Side-chain substitutions in a minibinder against a class D sortase

The starting design was a 73-residue helical minibinder set against a bacterial class D sortase. Every structure and binding outcome described here was predicted by computer, and none was measured.

Target sequence: MEDGSLGVLTVEKLRLSVNVFESPDQMEAMTKGAAHFSSTSAWDGNVGLSAHNINFDGTDGYFKNLYTLTEGDMIRYQTALGERSYTVRSVQEIDASDWSPLGYTDENQLTLITCISGKPEKRLCVQAVG

Starting binder sequence: SELDRAISAVERIMEYAVMSRALVRIYKGLKEIQARGGGSDPALARELIAELREIIRKYAPYFKNFPEILEFQ

The two are predicted to dock like this:
């Protein structure tokens, strides 16, 4: 993309539209928007993204309201390769060391991860299928 | 205590670091030592705190307003 982003993540239920970046340092990419996990698929397969629920300055992060998603909600991801709509399949707490939701899949999947306030060892994980 | 302060620091960092095997391992190790008694394994505590200091030194610019984290630089 012209602005250096990989694409744009849109969640209409949350009134969310955020640019997606990638860096060898996930924290650096998250200063710019949502961040793609470089170990996950870029387009075909399981695409993993993260963003803050609360920014370092105390303001709401892009994924602040991710916890309000439920099965059936729609997420769109647009890149230079096209646009896909993903339907939320699950919203779960996972351990912050549990990388299994970010594993490779043959089918198209979008995995969104953010922190949970007050639960430093847990993460919110939303998985959606395309 | 240094153990208690280290636990508080890693908890704060983990609110912002999204996925990390290292931070989770450090956190769980320090919490286990705390549960057994803070002096129960001083060699492991020193090792885990040293690893935490390396992480803090690397990411210090993100945490300049968090003095409880910066004391471990």
């Amino acid at each position: 993309m012209e602005d250096g982003s990989l694409g744009v993540l849109t969640v209409e239920k949350l009134r969310l539209s955020v640019n997606v970046f990638e860096s060898p340092d996930q924290m650096e990419a998250m200063t710019k928007g949502a961040a793609h996990f470089s170990s996950t698929s870029a387009w075909d397969g399981n695409v993993g993204l993260s963003a803050h629920n609360i920014n370092f300055d105390g303001t709401d992060g892009y994924f602040k309201n991710l916890y309000t998603l439920t099965e059936g909600d729609m997420i769109r991801y647009q890149t230079a390769l096209g646009e896909r709509s993903y339907t939320v399949r699950s919203v779960q707490e996972i351990d912050a060391s549990d990388w299994s939701p970010l594993g490779y899949t043959d089918e198209n999947q979008l995995t969104l991860i953010t922190c949970i306030s007050g639960k430093p060892e847990k993460r919110l994980c939303v998985q959606a299928v395309g | 205590s240094e153990l208690d302060r280290a636990i508080s620091a890693v908890e704060r960092i983990m609110e912002y670091a999204v996925m990390s095997r290292a931070l989770v391992r450090i956190y769980k190790g320090l919490k286990e030592i705390q549960a057994r008694g803070g002096g129960s394994d001083p060699a492991l505590a020193r090792e885990l705190i040293a690893e935490l200091r390396e992480i803090i030194r690397k990411y210090a610019p993100y945490f300049k307003n968090f003095p409880e984290i910066l004391e471990f630089q």

The end of the binder's first helix and the following loop lay at the centre of the interface. There the backbones of M14, A17 and V18 hydrogen-bonded to target R123, while M19 nestled among target F37, A96, D98, W99 and I113. To one side, binder Y16, Y62, F63 and F66 gathered around target F56. To the other, the second helix met the target stretch from D95 to W99. This design was the first baseline.

Round 1 combined E15Y in the first helix with Y59H in the third. E15 had grazed target N53 and C115, and Y59 had grazed target D25. The variant was predicted to bind worse. Y15 reached target I54, but H59 found no lasting partner, and binder Y62 and F63 left target F56, which may have outweighed the gain.

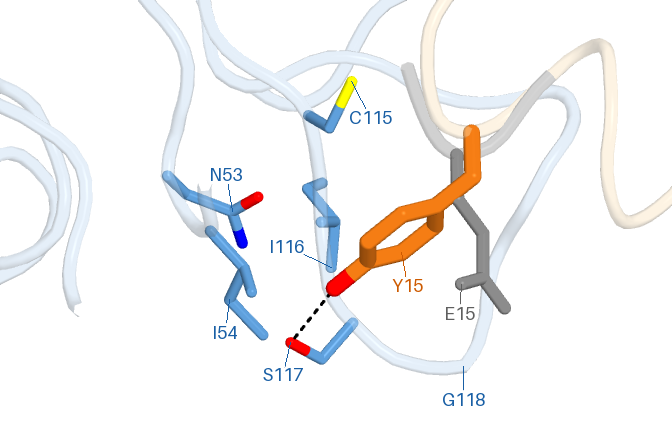
E15Y near target N53, I54 and C115, with the old side chain gray, the new one orange and target residues blue. Each close-up shows one of several predicted models, with close polar atoms joined by dashes; the text follows the consensus of the predictions, so the two can differ.

Round 2 made E11Q and E15R in the first helix, where E11 had rested on target P120 and E15 had made only glancing contact. Predicted binding was severely impaired, and the binder could not be placed reliably. The loss of two negative charges may have mattered, but no contacts were available to explain it.

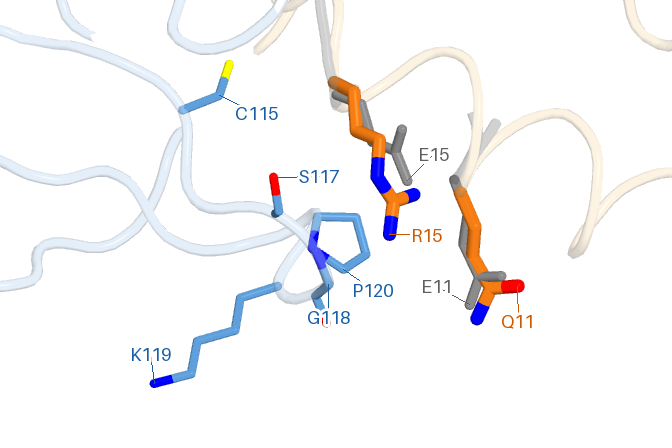
E15R and E11Q, laid onto the earlier pose, beside target C115, S117, K119 and P120.

In round 3, M14Y altered a residue lying against target P120 and E121, and S20K a loop residue whose backbone bonded to that of target A96. The pair was predicted to bind far worse, with no dependable bound arrangement. A rigid ring may have fitted poorly where methionine could bend, though the lysine could also have been responsible.

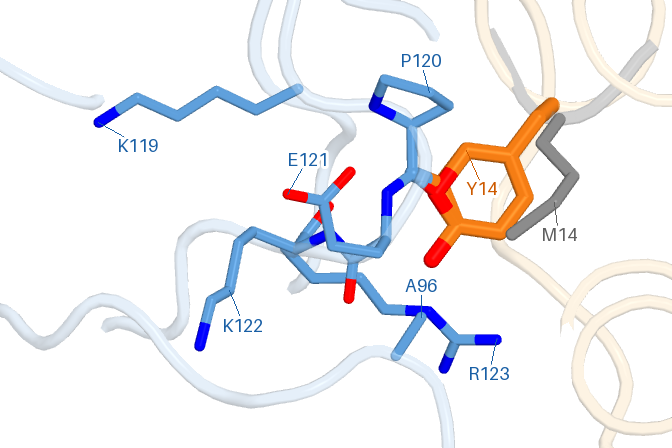
M14Y beside target P120, E121 and R123.

Round 4 changed the central loop with A17N and M19T. A17 had bonded to target R123, and M19 had occupied the patch around target F37, W99 and I113. Binding was predicted to be much worse, and no clear docking emerged. Short, polar threonine probably could not fill that largely hydrophobic site, although its effect was not separated from that of A17N.

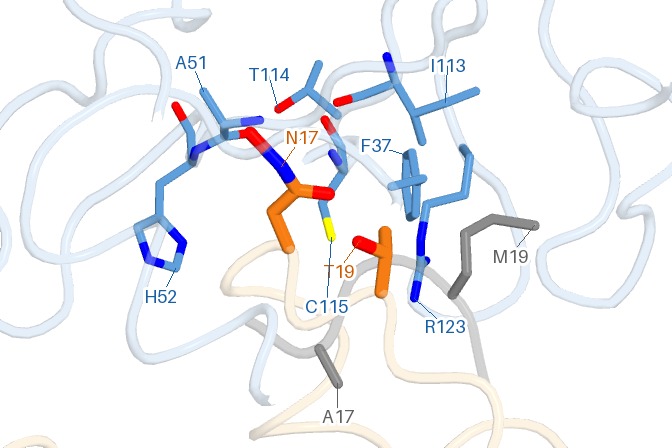
M19T and A17N with target F37, H52, I113 and R123.

Round 5 paired V24I, at a second-helix position touching target A96 and S97, with Y62L, at a third-helix position touching target M27 and F56. Together they were predicted to impair binding. I24 kept only S97 and L62 only F56. Binder S20 also lost its bond to target A96, and binder K28 its salt bridge to target D95, suggesting that this flank had loosened.

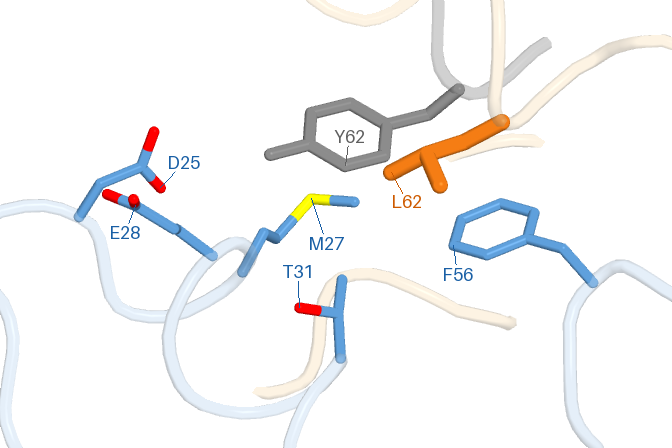
Y62L near target M27, T31 and F56.

Round 6 replaced two aromatic neighbours of target F56 through Y16I and F63L, of which Y16 had also touched target H52. The result was predicted to bind much worse. Its placement was uncertain, but branched aliphatic chains were plausibly poor replacements for rings around F56.

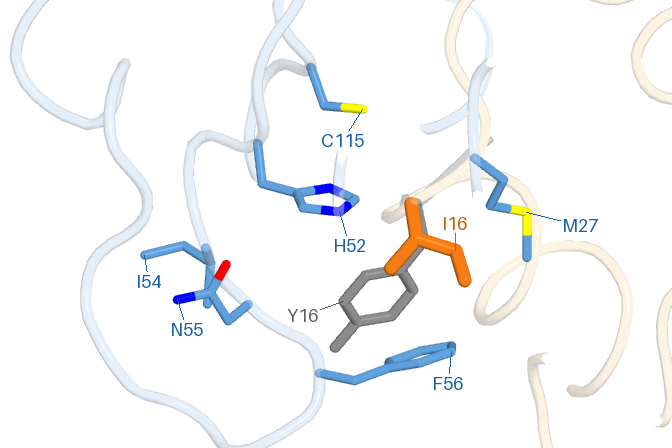
Y16I with target H52, N55 and F56.

Round 7 brought together A17N, beside target R123, and Y62L, beside target M27 and F56. Predicted binding fell sharply, leaving no credible complex. Since the binder had stayed docked with Y62L in round 5, suspicion fell on the polar asparagine.

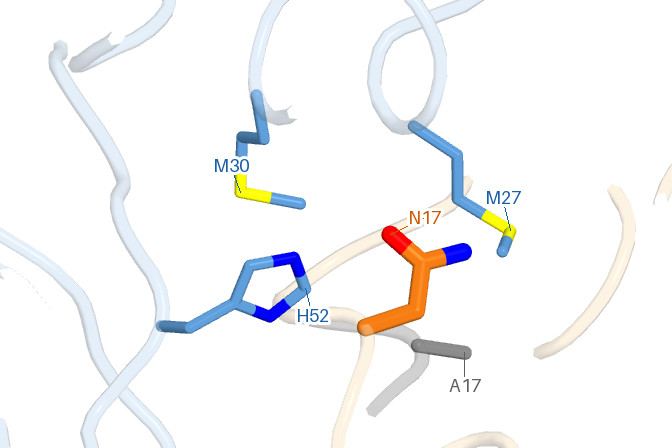
A17N near target M27, M30 and H52.

Round 8 introduced Y16F and V18P. Y16 had lain against target H52 and F56, and V18 against target M30, S50 and I113. This variant was predicted to bind better and became the baseline. F16 kept its partners and added target N55, while P18 met target Q26, M27, M30 and F37 and preserved the backbone bond to target R123. Proline may have stiffened the loop in a suitable shape, but either substitution could have supplied the gain.

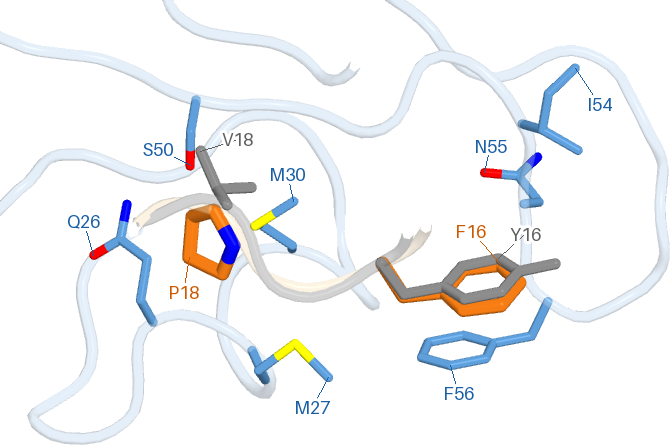
V18P and Y16F among target Q26, M27, M30, N55 and F56.

Round 9 combined the reversal F16Y, next to target H52, N55 and F56, with Y62D. In the new baseline, Y62 had touched target M27, T31 and F56 and hydrogen-bonded to target D25 and the E28 backbone. The substitutions were predicted to impair binding greatly. Y16 kept the same partners, whereas D62 retained only M27 and brought its negative charge close to D25. Repulsion and lost packing at position 62 seemed the likelier cause.

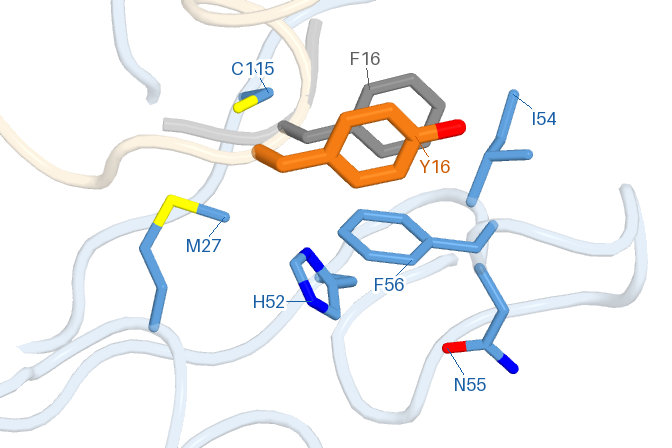
F16Y beside target H52, N55 and F56.

In round 10, E11D shortened a side chain resting on target P120, and P18G removed the ring that met target Q26, M27, M30 and F37. The prediction was for worse binding. D11 still reached P120, but G18 kept only its backbone bond to target R123. The binder shifted, its E15 gaining contacts as its F16 left target H52 and N55. Glycine probably offered too little surface and too much freedom.

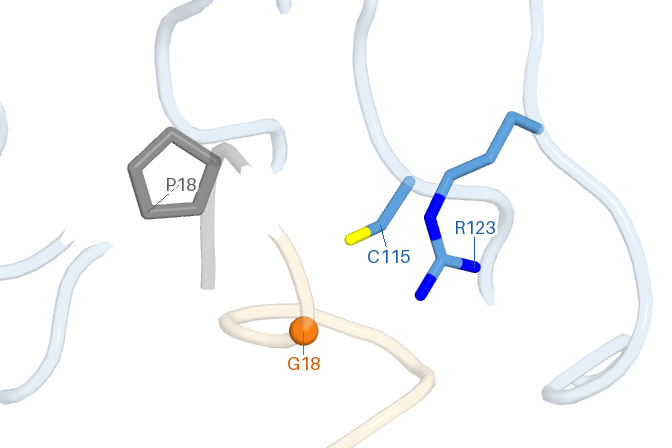
P18G with target C115 and R123, the old binder laid onto the new pose.

Round 11 made M14F in the first helix and Y27R in the second, both at residues lying against target P120 and E121. Far worse binding was predicted, without a trustworthy placement. As in round 3, a ring at position 14 may have been hard to accommodate, though neither round tested it alone.

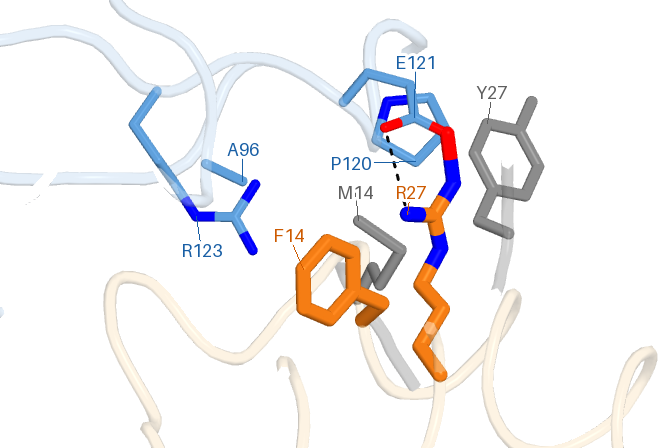
M14F and Y27R near target P120, E121 and R123.

Round 12 joined A17F to V24D. A17 had contributed only its backbone bond to target R123, and V24 had touched target A96 and S97. The pair was predicted to improve binding greatly and was carried into the baseline. F17 kept the bond and reached target M27, while D24 touched only S97. Binder E15 gained a hydrogen bond to the target G118 backbone, and binder F16 traded its packing against target H52 and N55 for a backbone bond to H52. Aromatic rings pair well with methionine, making F17 a plausible source of the gain, although D24 may have contributed.

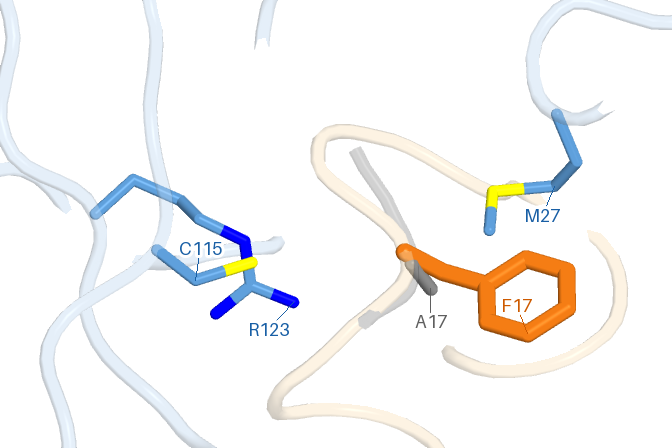
A17F with target M27, C115 and R123.

Round 13 placed R21Q and D24E in the second helix, where R21 had leaned on target W99 and D24 on target S97. The variant was predicted to bind worse. Both contacts persisted, but binder K28 lost a hydrogen bond to S97 and binder Y62 left target M27. Glutamine may have given up the attraction between a cation and the tryptophan ring.

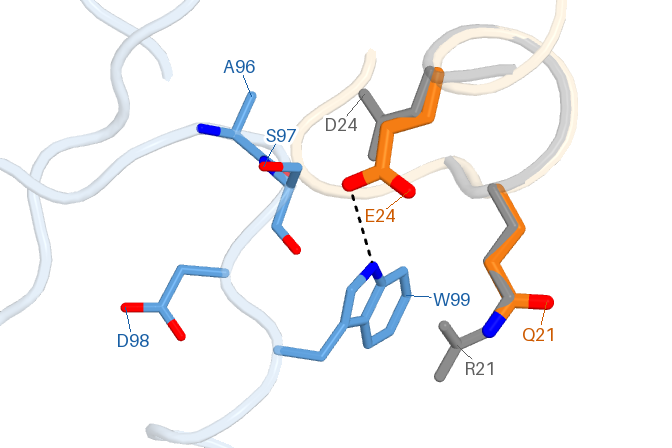
D24E and R21Q beside target S97 and W99.

Round 14 tested F16L, at the ring adjoining target F56, with K58E, at a third-helix lysine that formed a salt bridge with target D25. A large loss of binding was predicted. L16 kept F56 and the backbone bond to target H52, but E58 now faced a like charge, and binder Y62 lost target M27 and T31. Charge repulsion was the most evident explanation, perhaps compounded by the missing ring.

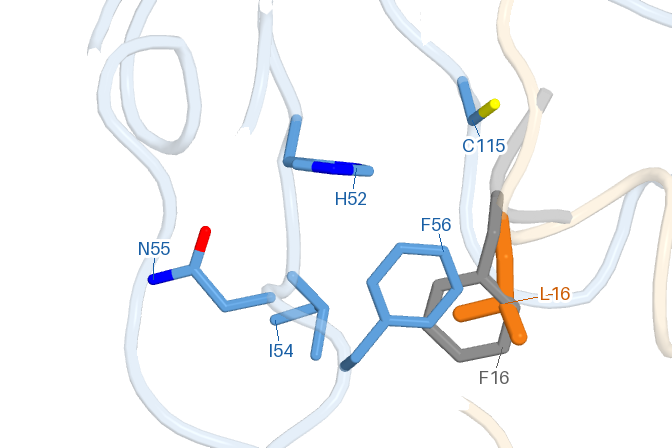
F16L near target H52, I54 and F56.

Round 15 made E15K and Y62F. E15 had touched target S117 and P120 and bonded to the G118 backbone, while Y62 had covered target M27, T31 and F56. These substitutions were predicted to impair binding severely, and the binder's position was unresolved. Lysine could not replace glutamate as a hydrogen-bond acceptor, which may have been part of the cost.

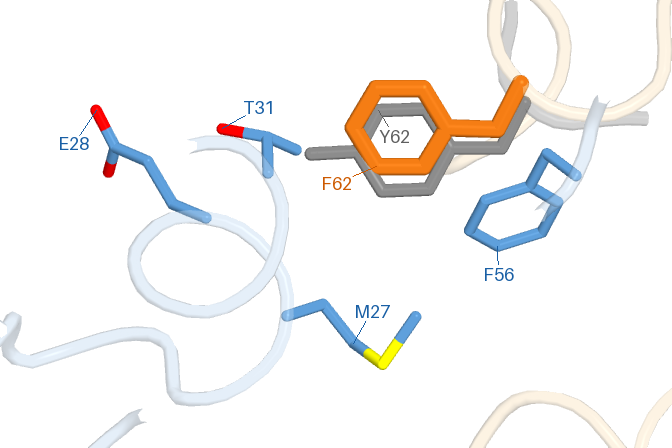
Y62F with target M27, E28, T31 and F56.

Round 16 paired the same Y62F with E11D, at the contact with target P120. Binding was predicted to worsen. Both residues kept their partners, so the contacts did not explain the decline. The binder did remain docked with F62, which pointed to E15K as the larger problem in round 15.

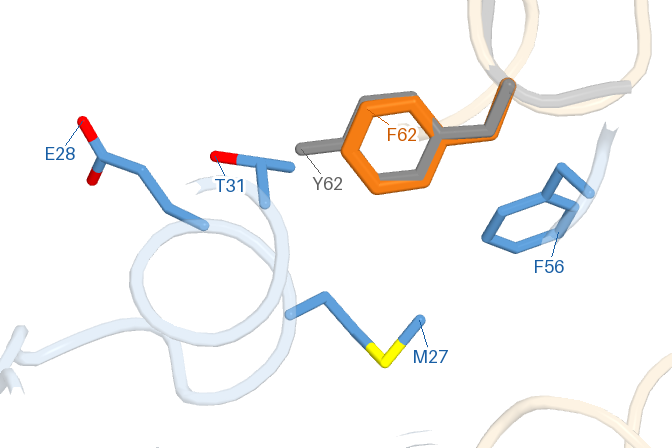
Y62F beside target M27, T31 and F56.

Round 17 introduced F16H and the loop substitution F66W, both at rings touching target F56. The variant was predicted to bind far worse. Both new rings still met F56, and H16 and W66 hydrogen-bonded to the backbones of target I54 and F56, respectively, but position 16 lost its backbone bond to target H52. The new bonds may not have repaid the cost of removing polar groups from water.

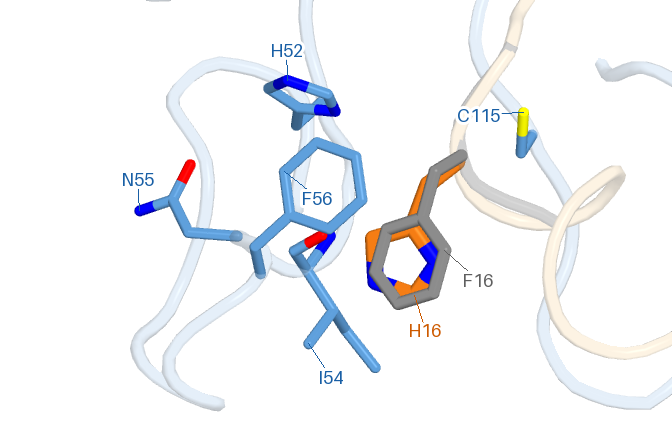
F16H among target H52, I54 and F56.

The best design overall came from round 12. It carried Y16F, A17F, V18P and V24D and was predicted to bind far better than the start, with a confidently modelled interface.

Final binder sequence: SELDRAISAVERIMEFFPMSRALDRIYKGLKEIQARGGGSDPALARELIAELREIIRKYAPYFKNFPEILEFQ

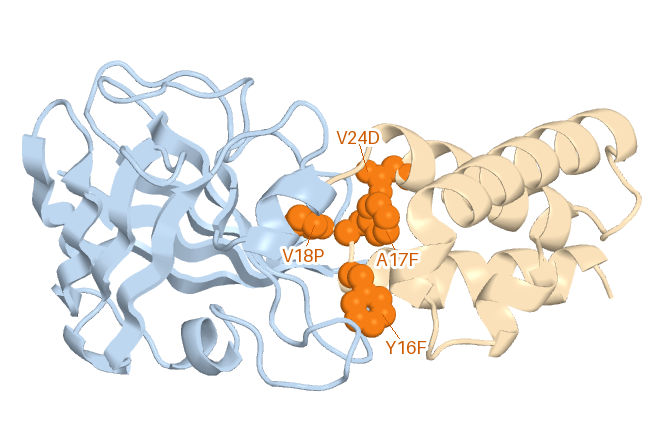
The final complex, with the target pale blue, the binder pale orange and side chains that differ from the start as orange spheres.

Against this target, the predictions favored a binder whose backbone at positions 14, 17 and 18 engaged target R123, surrounded by hydrophobic side chains: flexible methionines at 14 and 19, phenylalanine at 17 against target M27, and proline at 18 against target M30. They also favored aromatic rings around target F56, with phenylalanine at 16, 63 and 66 and tyrosine at 62. At the rim, the preferred design offered glutamates at 11 and 15 near target P120, arginine at 21 on target W99, aspartate at 24 by target S97, and lysine at 58 opposite target D25. The predictions disfavored acids at 58 or 62, positive charge at 15, rings at 14, small polar residues or glycine at 17 to 19, and aliphatic chains or histidine at 16. Because every substitution was made with a partner, each single-position preference remained an inference.